Design review of a minibinder against a YdhG-like domain-containing protein

The target is a YdhG-like domain-containing protein from Bacillota.

Target sequence: MAFASIDDYINSLDENRKSCIYEFVAFMKTEFPKITPKICFAMPMWWVGVKMYDGYVGISAAKKHYSIHLHSEDYLSNLKNVLPKCNFGKRCINIEYGDEQTVSVVKQFVKDYFNSIL

Starting binder sequence: GYTVQYMEDKKGDYMVIPYDVETGELVKVKDPDYPGRDYEFTIPKEEVEGMSEEEIKAYALKKAIELIN

All structures and binding effects here are computed rather than measured, and they may be mistaken.

Should the binder carry Y6->F + K28->L, its affinity is predicted to rise above that of the starting design. Position 6, on the first strand, only grazes target F41 with either ring, and loop position 28 gives up a faint contact with target H65. Binder D9 also leaves target M52, so the contacts do not explain the gain. This variant becomes the current lead.

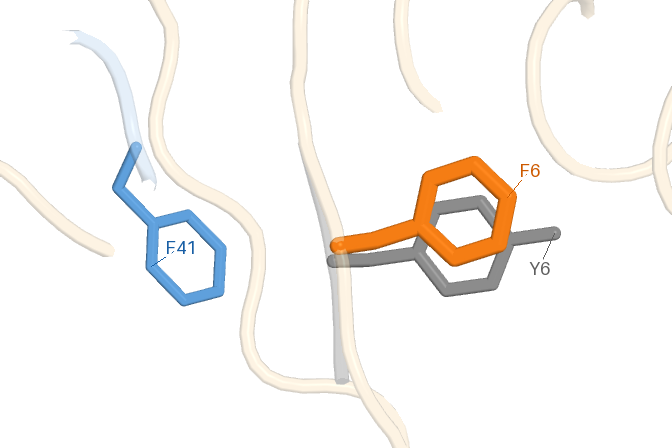
Y6->F beside target F41, with the old side chain in gray, the new one in orange and the target's residues in blue. The close-ups each come from a single predicted structure, whose polar contacts are dashed; the text goes by what most predictions agree on, which may be fewer bonds.

E8->F + Y34->I + R37->Q makes the binder bind far worse in the prediction, with no reliable placement on the target. In the current lead, E8 on the first strand merely brushes target M52, but in the loop Y34 rests on target G89 and K90, and R37 hydrogen-bonds to the backbone of target F88. Disturbing that loop is a plausible cause, though no single substitution can be blamed.

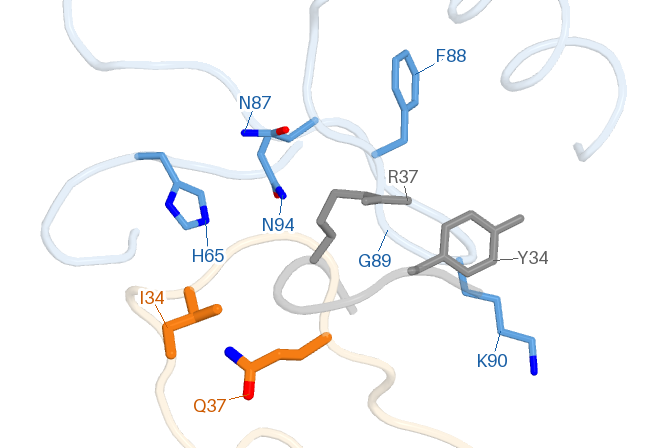
R37->Q and Y34->I with target H65, N87, F88, G89, K90 and N94.

The E25->S + Y34->F + D38->N variant is expected to associate far less readily than the current lead, and its bound position is uncertain. All three substitutions alter loop residues at the interface. Serine cannot keep the salt bridge from binder E25 to target R17, while binder Y34 and D38 both lie against target G89 and K90 in the lead. Their effects cannot be separated.

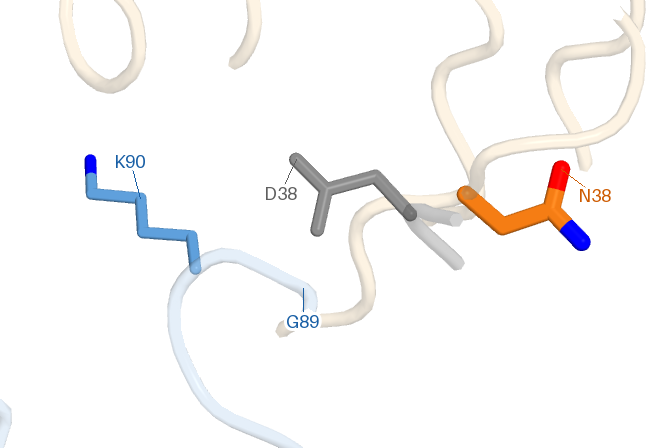
D38->N, overlaid on the earlier design's pose, with target G89 and K90.

Set against the current lead, Y39->F + T42->S gives far worse predicted binding. Binder Y39, in the loop, hydrogen-bonds to target H65 and leans on H69. Phenylalanine lacks the hydroxyl for that bond and simply rests against target H65 and C92. On the third strand, position 42 loses only a marginal contact with target K90, making position 39 the likelier cause.

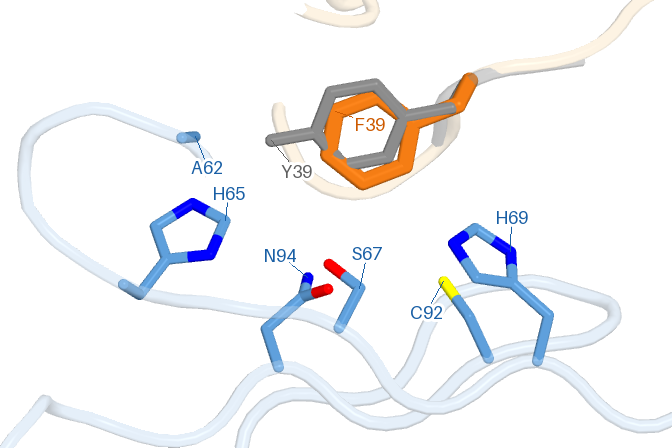
Y39->F among target A62, H65, S67, H69, C92 and N94.

Predicted binding after E25->Y + Y34->W + R37->Y is far worse than that of the current lead, and no credible complex emerges. The binder loses the acid that pairs with target R17 and takes bulky rings at two loop positions facing target N87 through K90. Lost charge pairing or crowding could be responsible.

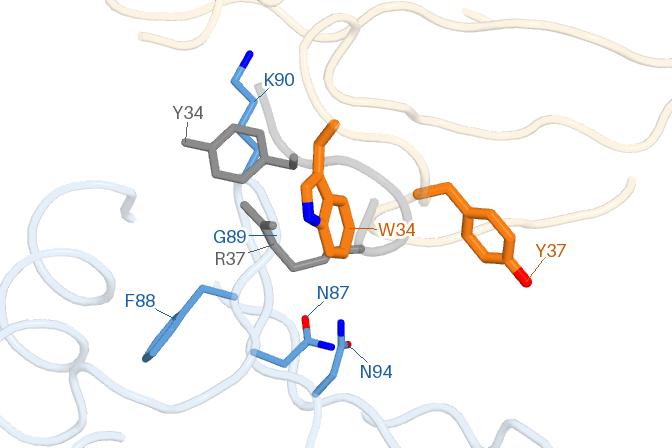
R37->Y and Y34->W, overlaid on the earlier design's pose, with target N87 through K90 and N94.

The Y39->F variant, modelled in complex with the target, is seemingly a far weaker binder than the current lead. Again the ring sits against target H65 and C92, without the hydrogen bond to H65 or the contact with H69. This substitution is enough to account for the loss seen alongside T42->S, and it suggests that the hydroxyl anchors the ring in this partly polar patch.

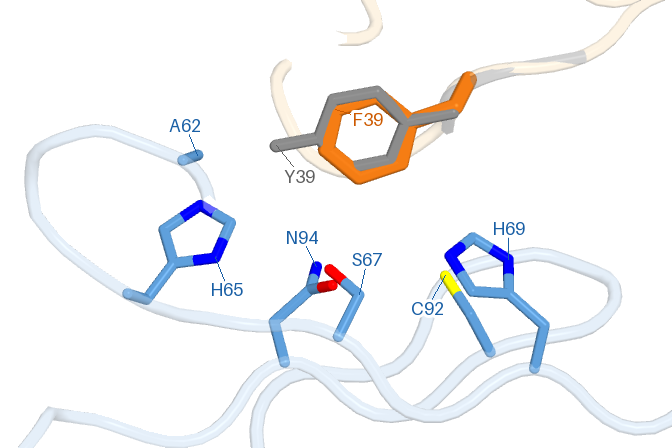
Y39->F alone, with target H65, H69, C92 and their neighbours.

Should the binder carry T3->D + Q5->M + D38->N, its affinity is predicted to fall steeply, leaving no dependable bound structure. On the current lead's first strand, T3 has no lasting target contact, whereas Q5 hydrogen-bonds to the backbone of target F41, a role methionine is poorly suited to. Binder D38 bonds to the backbone of target K90, so two polar anchors may be disturbed at once.

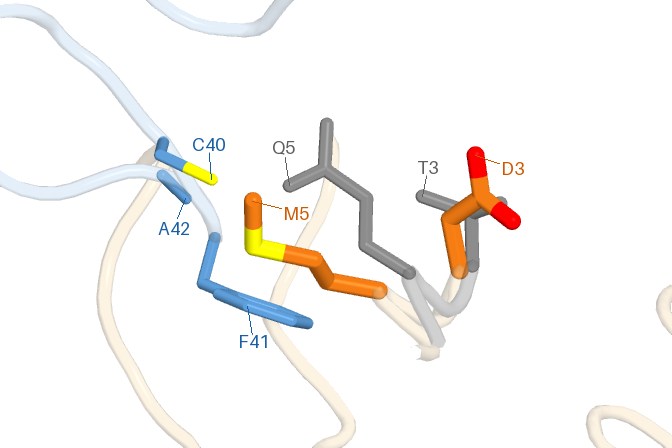
Q5->M and T3->D, overlaid on the earlier design's pose, with target C40, F41 and A42.

M15->L + E25->D is computed to make the binder hold the target far less well. On the second strand, M15 touches both target F41 and M52, while leucine keeps only M52. Aspartate, one carbon shorter than glutamate, loses the salt bridge to target R17 and only skims R17 and A61. Both substitutions appear to cost reach, in unknown shares.

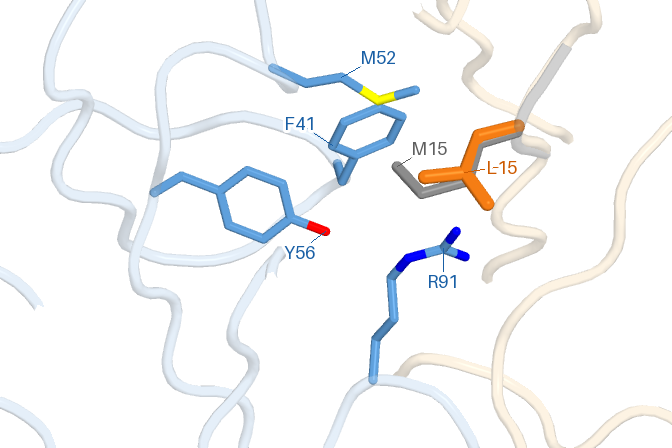
M15->L with target F41, M52, Y56 and R91.

The G36->I + D38->S variant is predicted to associate far less readily than the current lead and cannot be placed with confidence. Binder G36 makes no persistent target contact, but glycine allows backbone turns that isoleucine resists, so the loop may change shape. Serine may also fail to reproduce the hydrogen bond from binder D38 to the backbone of target K90.

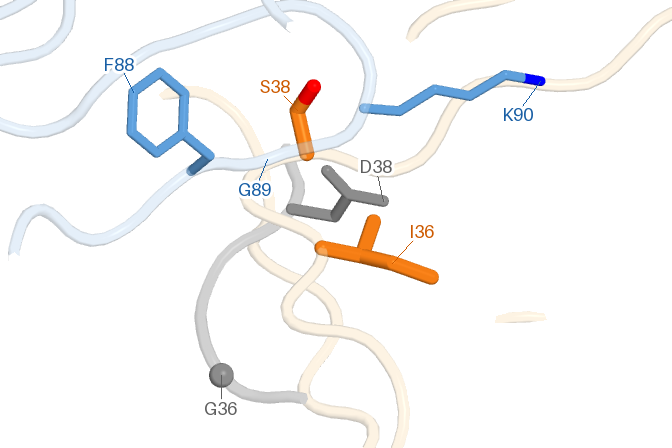
D38->S and G36->I with target F88, G89 and K90.

Compared with the current lead, R37->Q alone gives better predicted binding. Arginine lies against target N87 and F88 and bonds to the F88 backbone. Glutamine gives up F88 in this model, keeps N87 and the bond from its own backbone to target N94, and adds a side-chain hydrogen bond to N94. A neutral amide may suit a surface that already carries the positive K90 and R91.

The substitution joins the current lead. It also shifts suspicion for the E8->F + Y34->I + R37->Q result toward the other two substitutions or their combination with it.

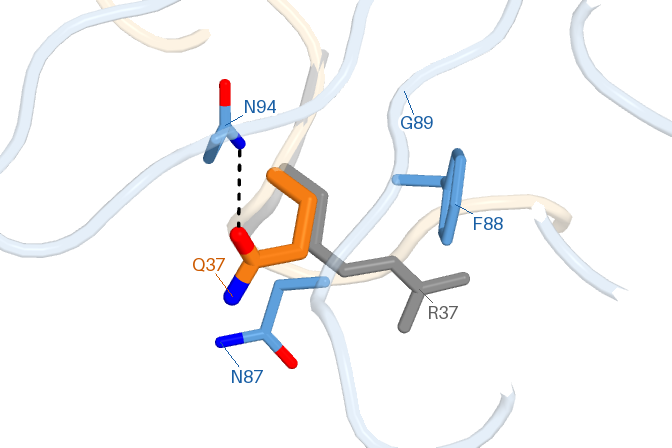
R37->Q with target N87, F88, G89 and N94.

Binding after Q5->E + M7->R + Y39->W is expected to be worse than that of the current lead. Binder E5 retains the contacts with target F41, but arginine at position 7 on the first strand loses target W47 and brings charge to a hydrophobic patch. Tryptophan touches target A62, H65 and H69 and hydrogen-bonds to S67 and N94 instead of H65. Its added contacts do not make up for the variant's costs.

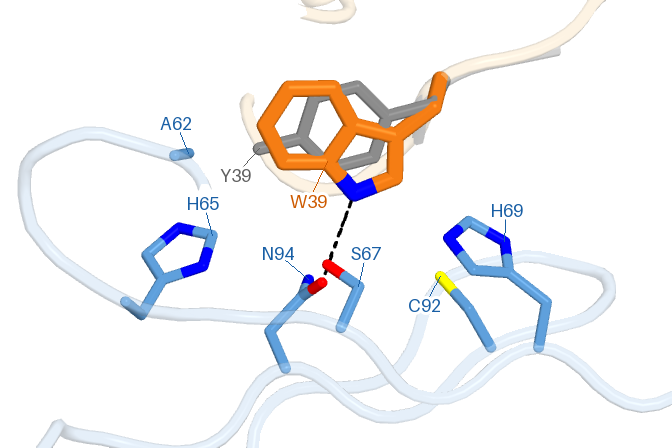
Y39->W among target A62, H65, S67, H69, C92 and N94.

Modelled with the target, the Q5->E + D38->S + E49->K variant seems about as good a binder as the current lead, which stays unchanged. Binder E5 keeps the bond to the backbone of target F41, and loop position 49 stays out of contact. Serine loses the bond to target K90, but binder D31 gains a salt bridge to K90 and binder Y34 bonds to the backbone of target G89, perhaps compensating. This points toward G36->I in the earlier pairing with D38->S, although the backgrounds differ.

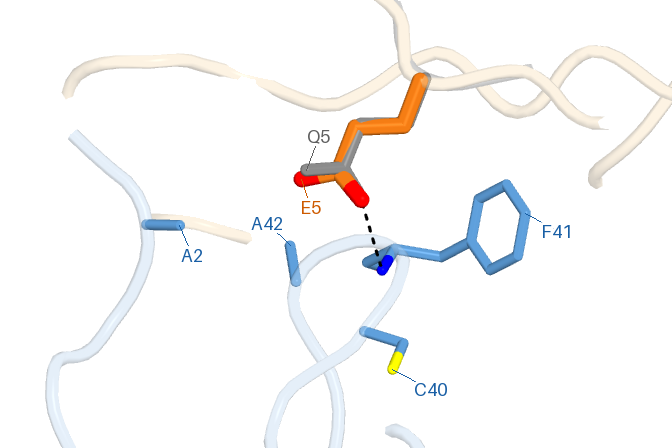
Q5->E with target A2, C40, F41 and A42.

Should the binder carry F6->M, its affinity is predicted to fall. Either side chain makes only glancing contact with target F41, and binder Q5 even gains a hydrogen bond to the backbone of target A42. The contacts offer no explanation, though an aromatic ring may support the binder's first strand better than flexible methionine does.

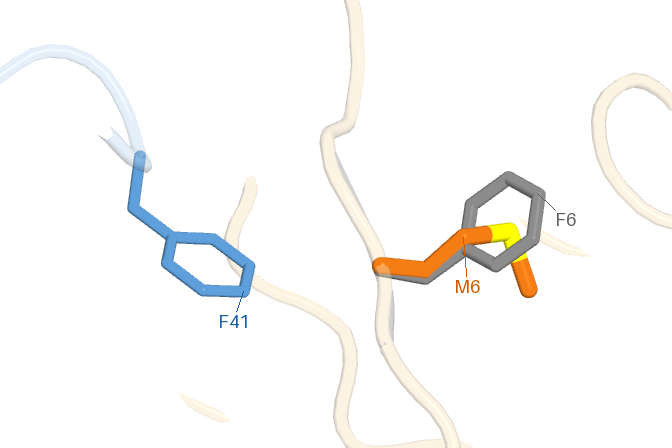
F6->M beside target F41.

K10->I + T23->W + E40->D makes the binder bind far worse in the model. Of these loop positions, 10 still rests on target Y53 and 23 still just brushes target F3. Aspartate at 40 keeps the salt bridge to target R91 but loses glutamate's packing against K90 and R91. Length may matter here as well as charge, although the other substitutions could contribute.

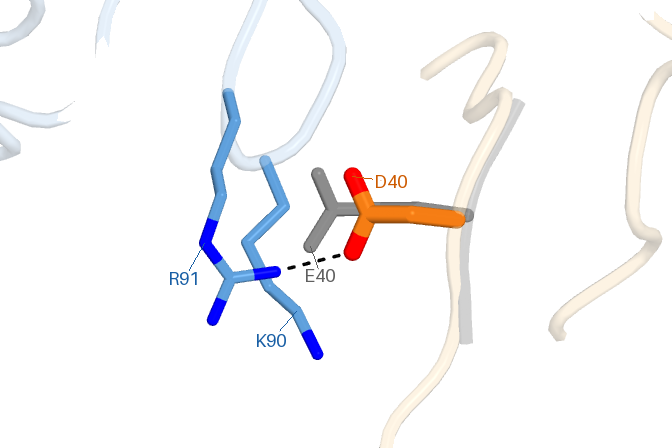
E40->D with target K90 and R91.

The E8->K + Q37->R + Y39->F variant is computed to associate far less readily than the current lead. Binder K8 only skims target M52 and Y53. Arginine regains target F88 but loses the side-chain bond to N94, and phenylalanine again forfeits the bond to target H65. The result agrees with the single substitutions already seen at positions 37 and 39.

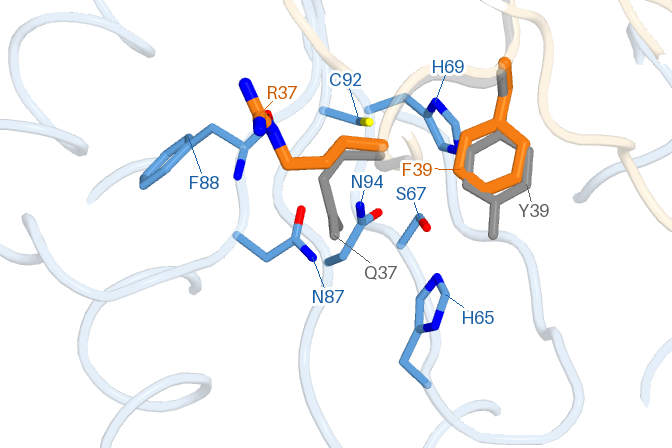
Q37->R and Y39->F with target H65, H69, N87, F88, C92 and N94.

Against the current lead, T3->D + I68->V + N69->Q comes out better in predicted binding. Neither position 3 on the first strand nor the two C-terminal positions holds a target contact, before or after. Binder E25 gains a salt bridge to target K63, which may help, but how the substitutions bring that about is unclear. All three are carried into the current lead.

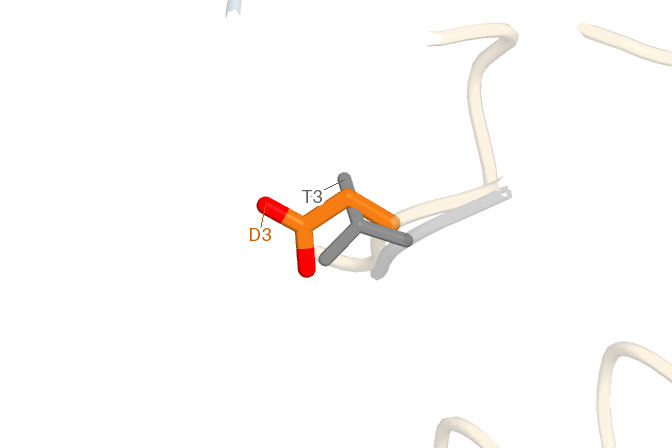
T3->D, with no target residue near enough to be drawn.

Predicted binding after M15->T is on par with that of the current lead, so methionine stays. In this lead, M15 touches target F41, M52 and R91. Threonine loses F41, keeps M52 and hydrogen-bonds to R91, while binder D9 gains a salt bridge to target R91 and a hydrogen bond to target H71. New polar contacts may offset the lost packing. Since losing F41 is tolerable here, E25->D becomes the stronger suspect in the earlier M15->L + E25->D variant.

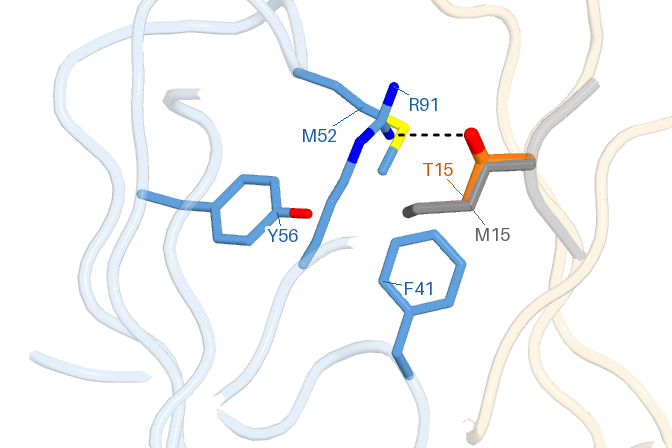
M15->T with target F41, M52, Y56 and R91.

The F6->I + K10->I + Y19->L variant appears a far weaker binder in the modelled complex. Positions 6 and 10 keep their contacts. On the second strand, Y19 spans target M1, A2 and A42, whereas leucine reaches only A42. Binder L26 also loses target A42 and M43, and binder E25 loses target K63. The large ring may hold this region together, though its effect is not isolated.

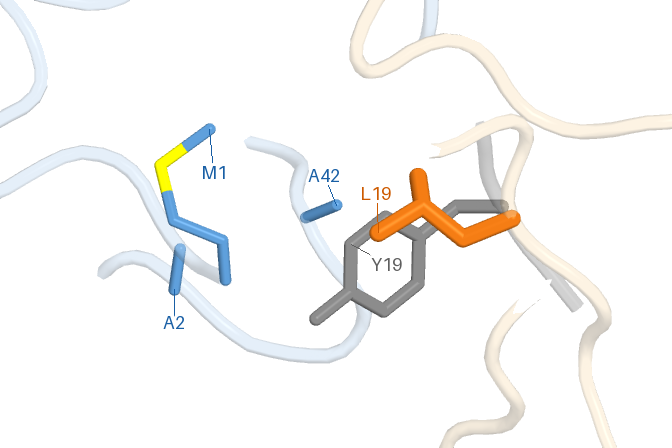
Y19->L with target M1, A2 and A42.

Should the binder carry M7->L + Q37->M, its affinity is expected to fall. Leucine keeps target F41 and W47 but loses M52. In the current lead, the Q37 side chain now bonds to the backbone of target F88, and methionine can only pack there. Binder E25 also loses target K63, and binder E40 loses target K90. Either substitution could be responsible, and neither is kept.

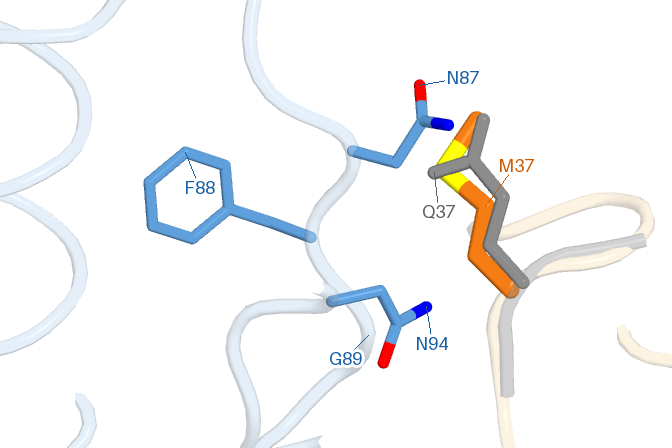
Q37->M with target N87, F88, G89 and N94.

The best design overall carries T3->D + Y6->F + K28->L + R37->Q + I68->V + N69->Q. It is predicted to bind far better than the starting design, and its interface is modelled with confidence.

Final binder sequence: GYDVQFMEDKKGDYMVIPYDVETGELVLVKDPDYPGQDYEFTIPKEEVEGMSEEEIKAYALKKAIELVQ

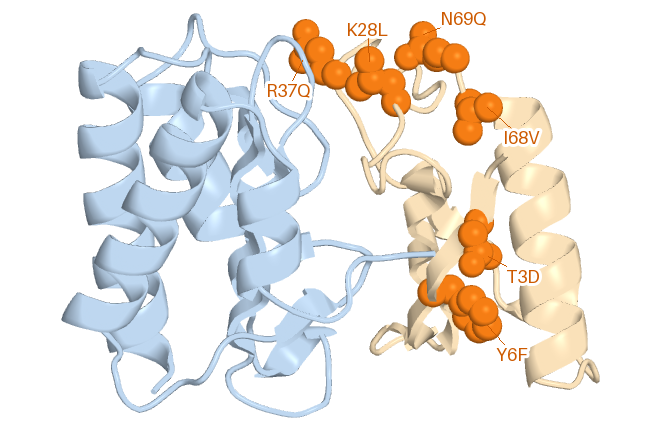
The whole final complex, with the target in pale blue, the binder in pale orange and the side chains that differ from the start as orange spheres.

The predictions favor a binder whose strands cover the hydrophobic patch of target F41, W47 and M52 with M7, M15 and I17, while a large ring at position 19 spans target M1, A2 and A42. They favor a side chain at position 5 that can hydrogen-bond to the backbone of target F41, as both glutamine and glutamate do. Position 15 also accepts threonine, and phenylalanine does better than methionine at position 6. Glutamate at 25 has the charge and reach for target R17 and K63, beside binder L26 on target A42, M43 and S60.

In the loop from 34 to 40, the clearest predicted preferences are tyrosine at 39, with its hydroxyl on target H65, and glutamine over arginine at 37, near target N87, F88 and N94. Evidence from combined substitutions, which is less certain, supports keeping binder Y34, G36 and E40 along target G89 through R91, while D38 can yield to serine in at least one setting. The predictions argue most directly against removing the hydroxyl at 39, and more tentatively against shortening the glutamates at 25 and 40, placing a charge at 7, or adding bulk to this loop.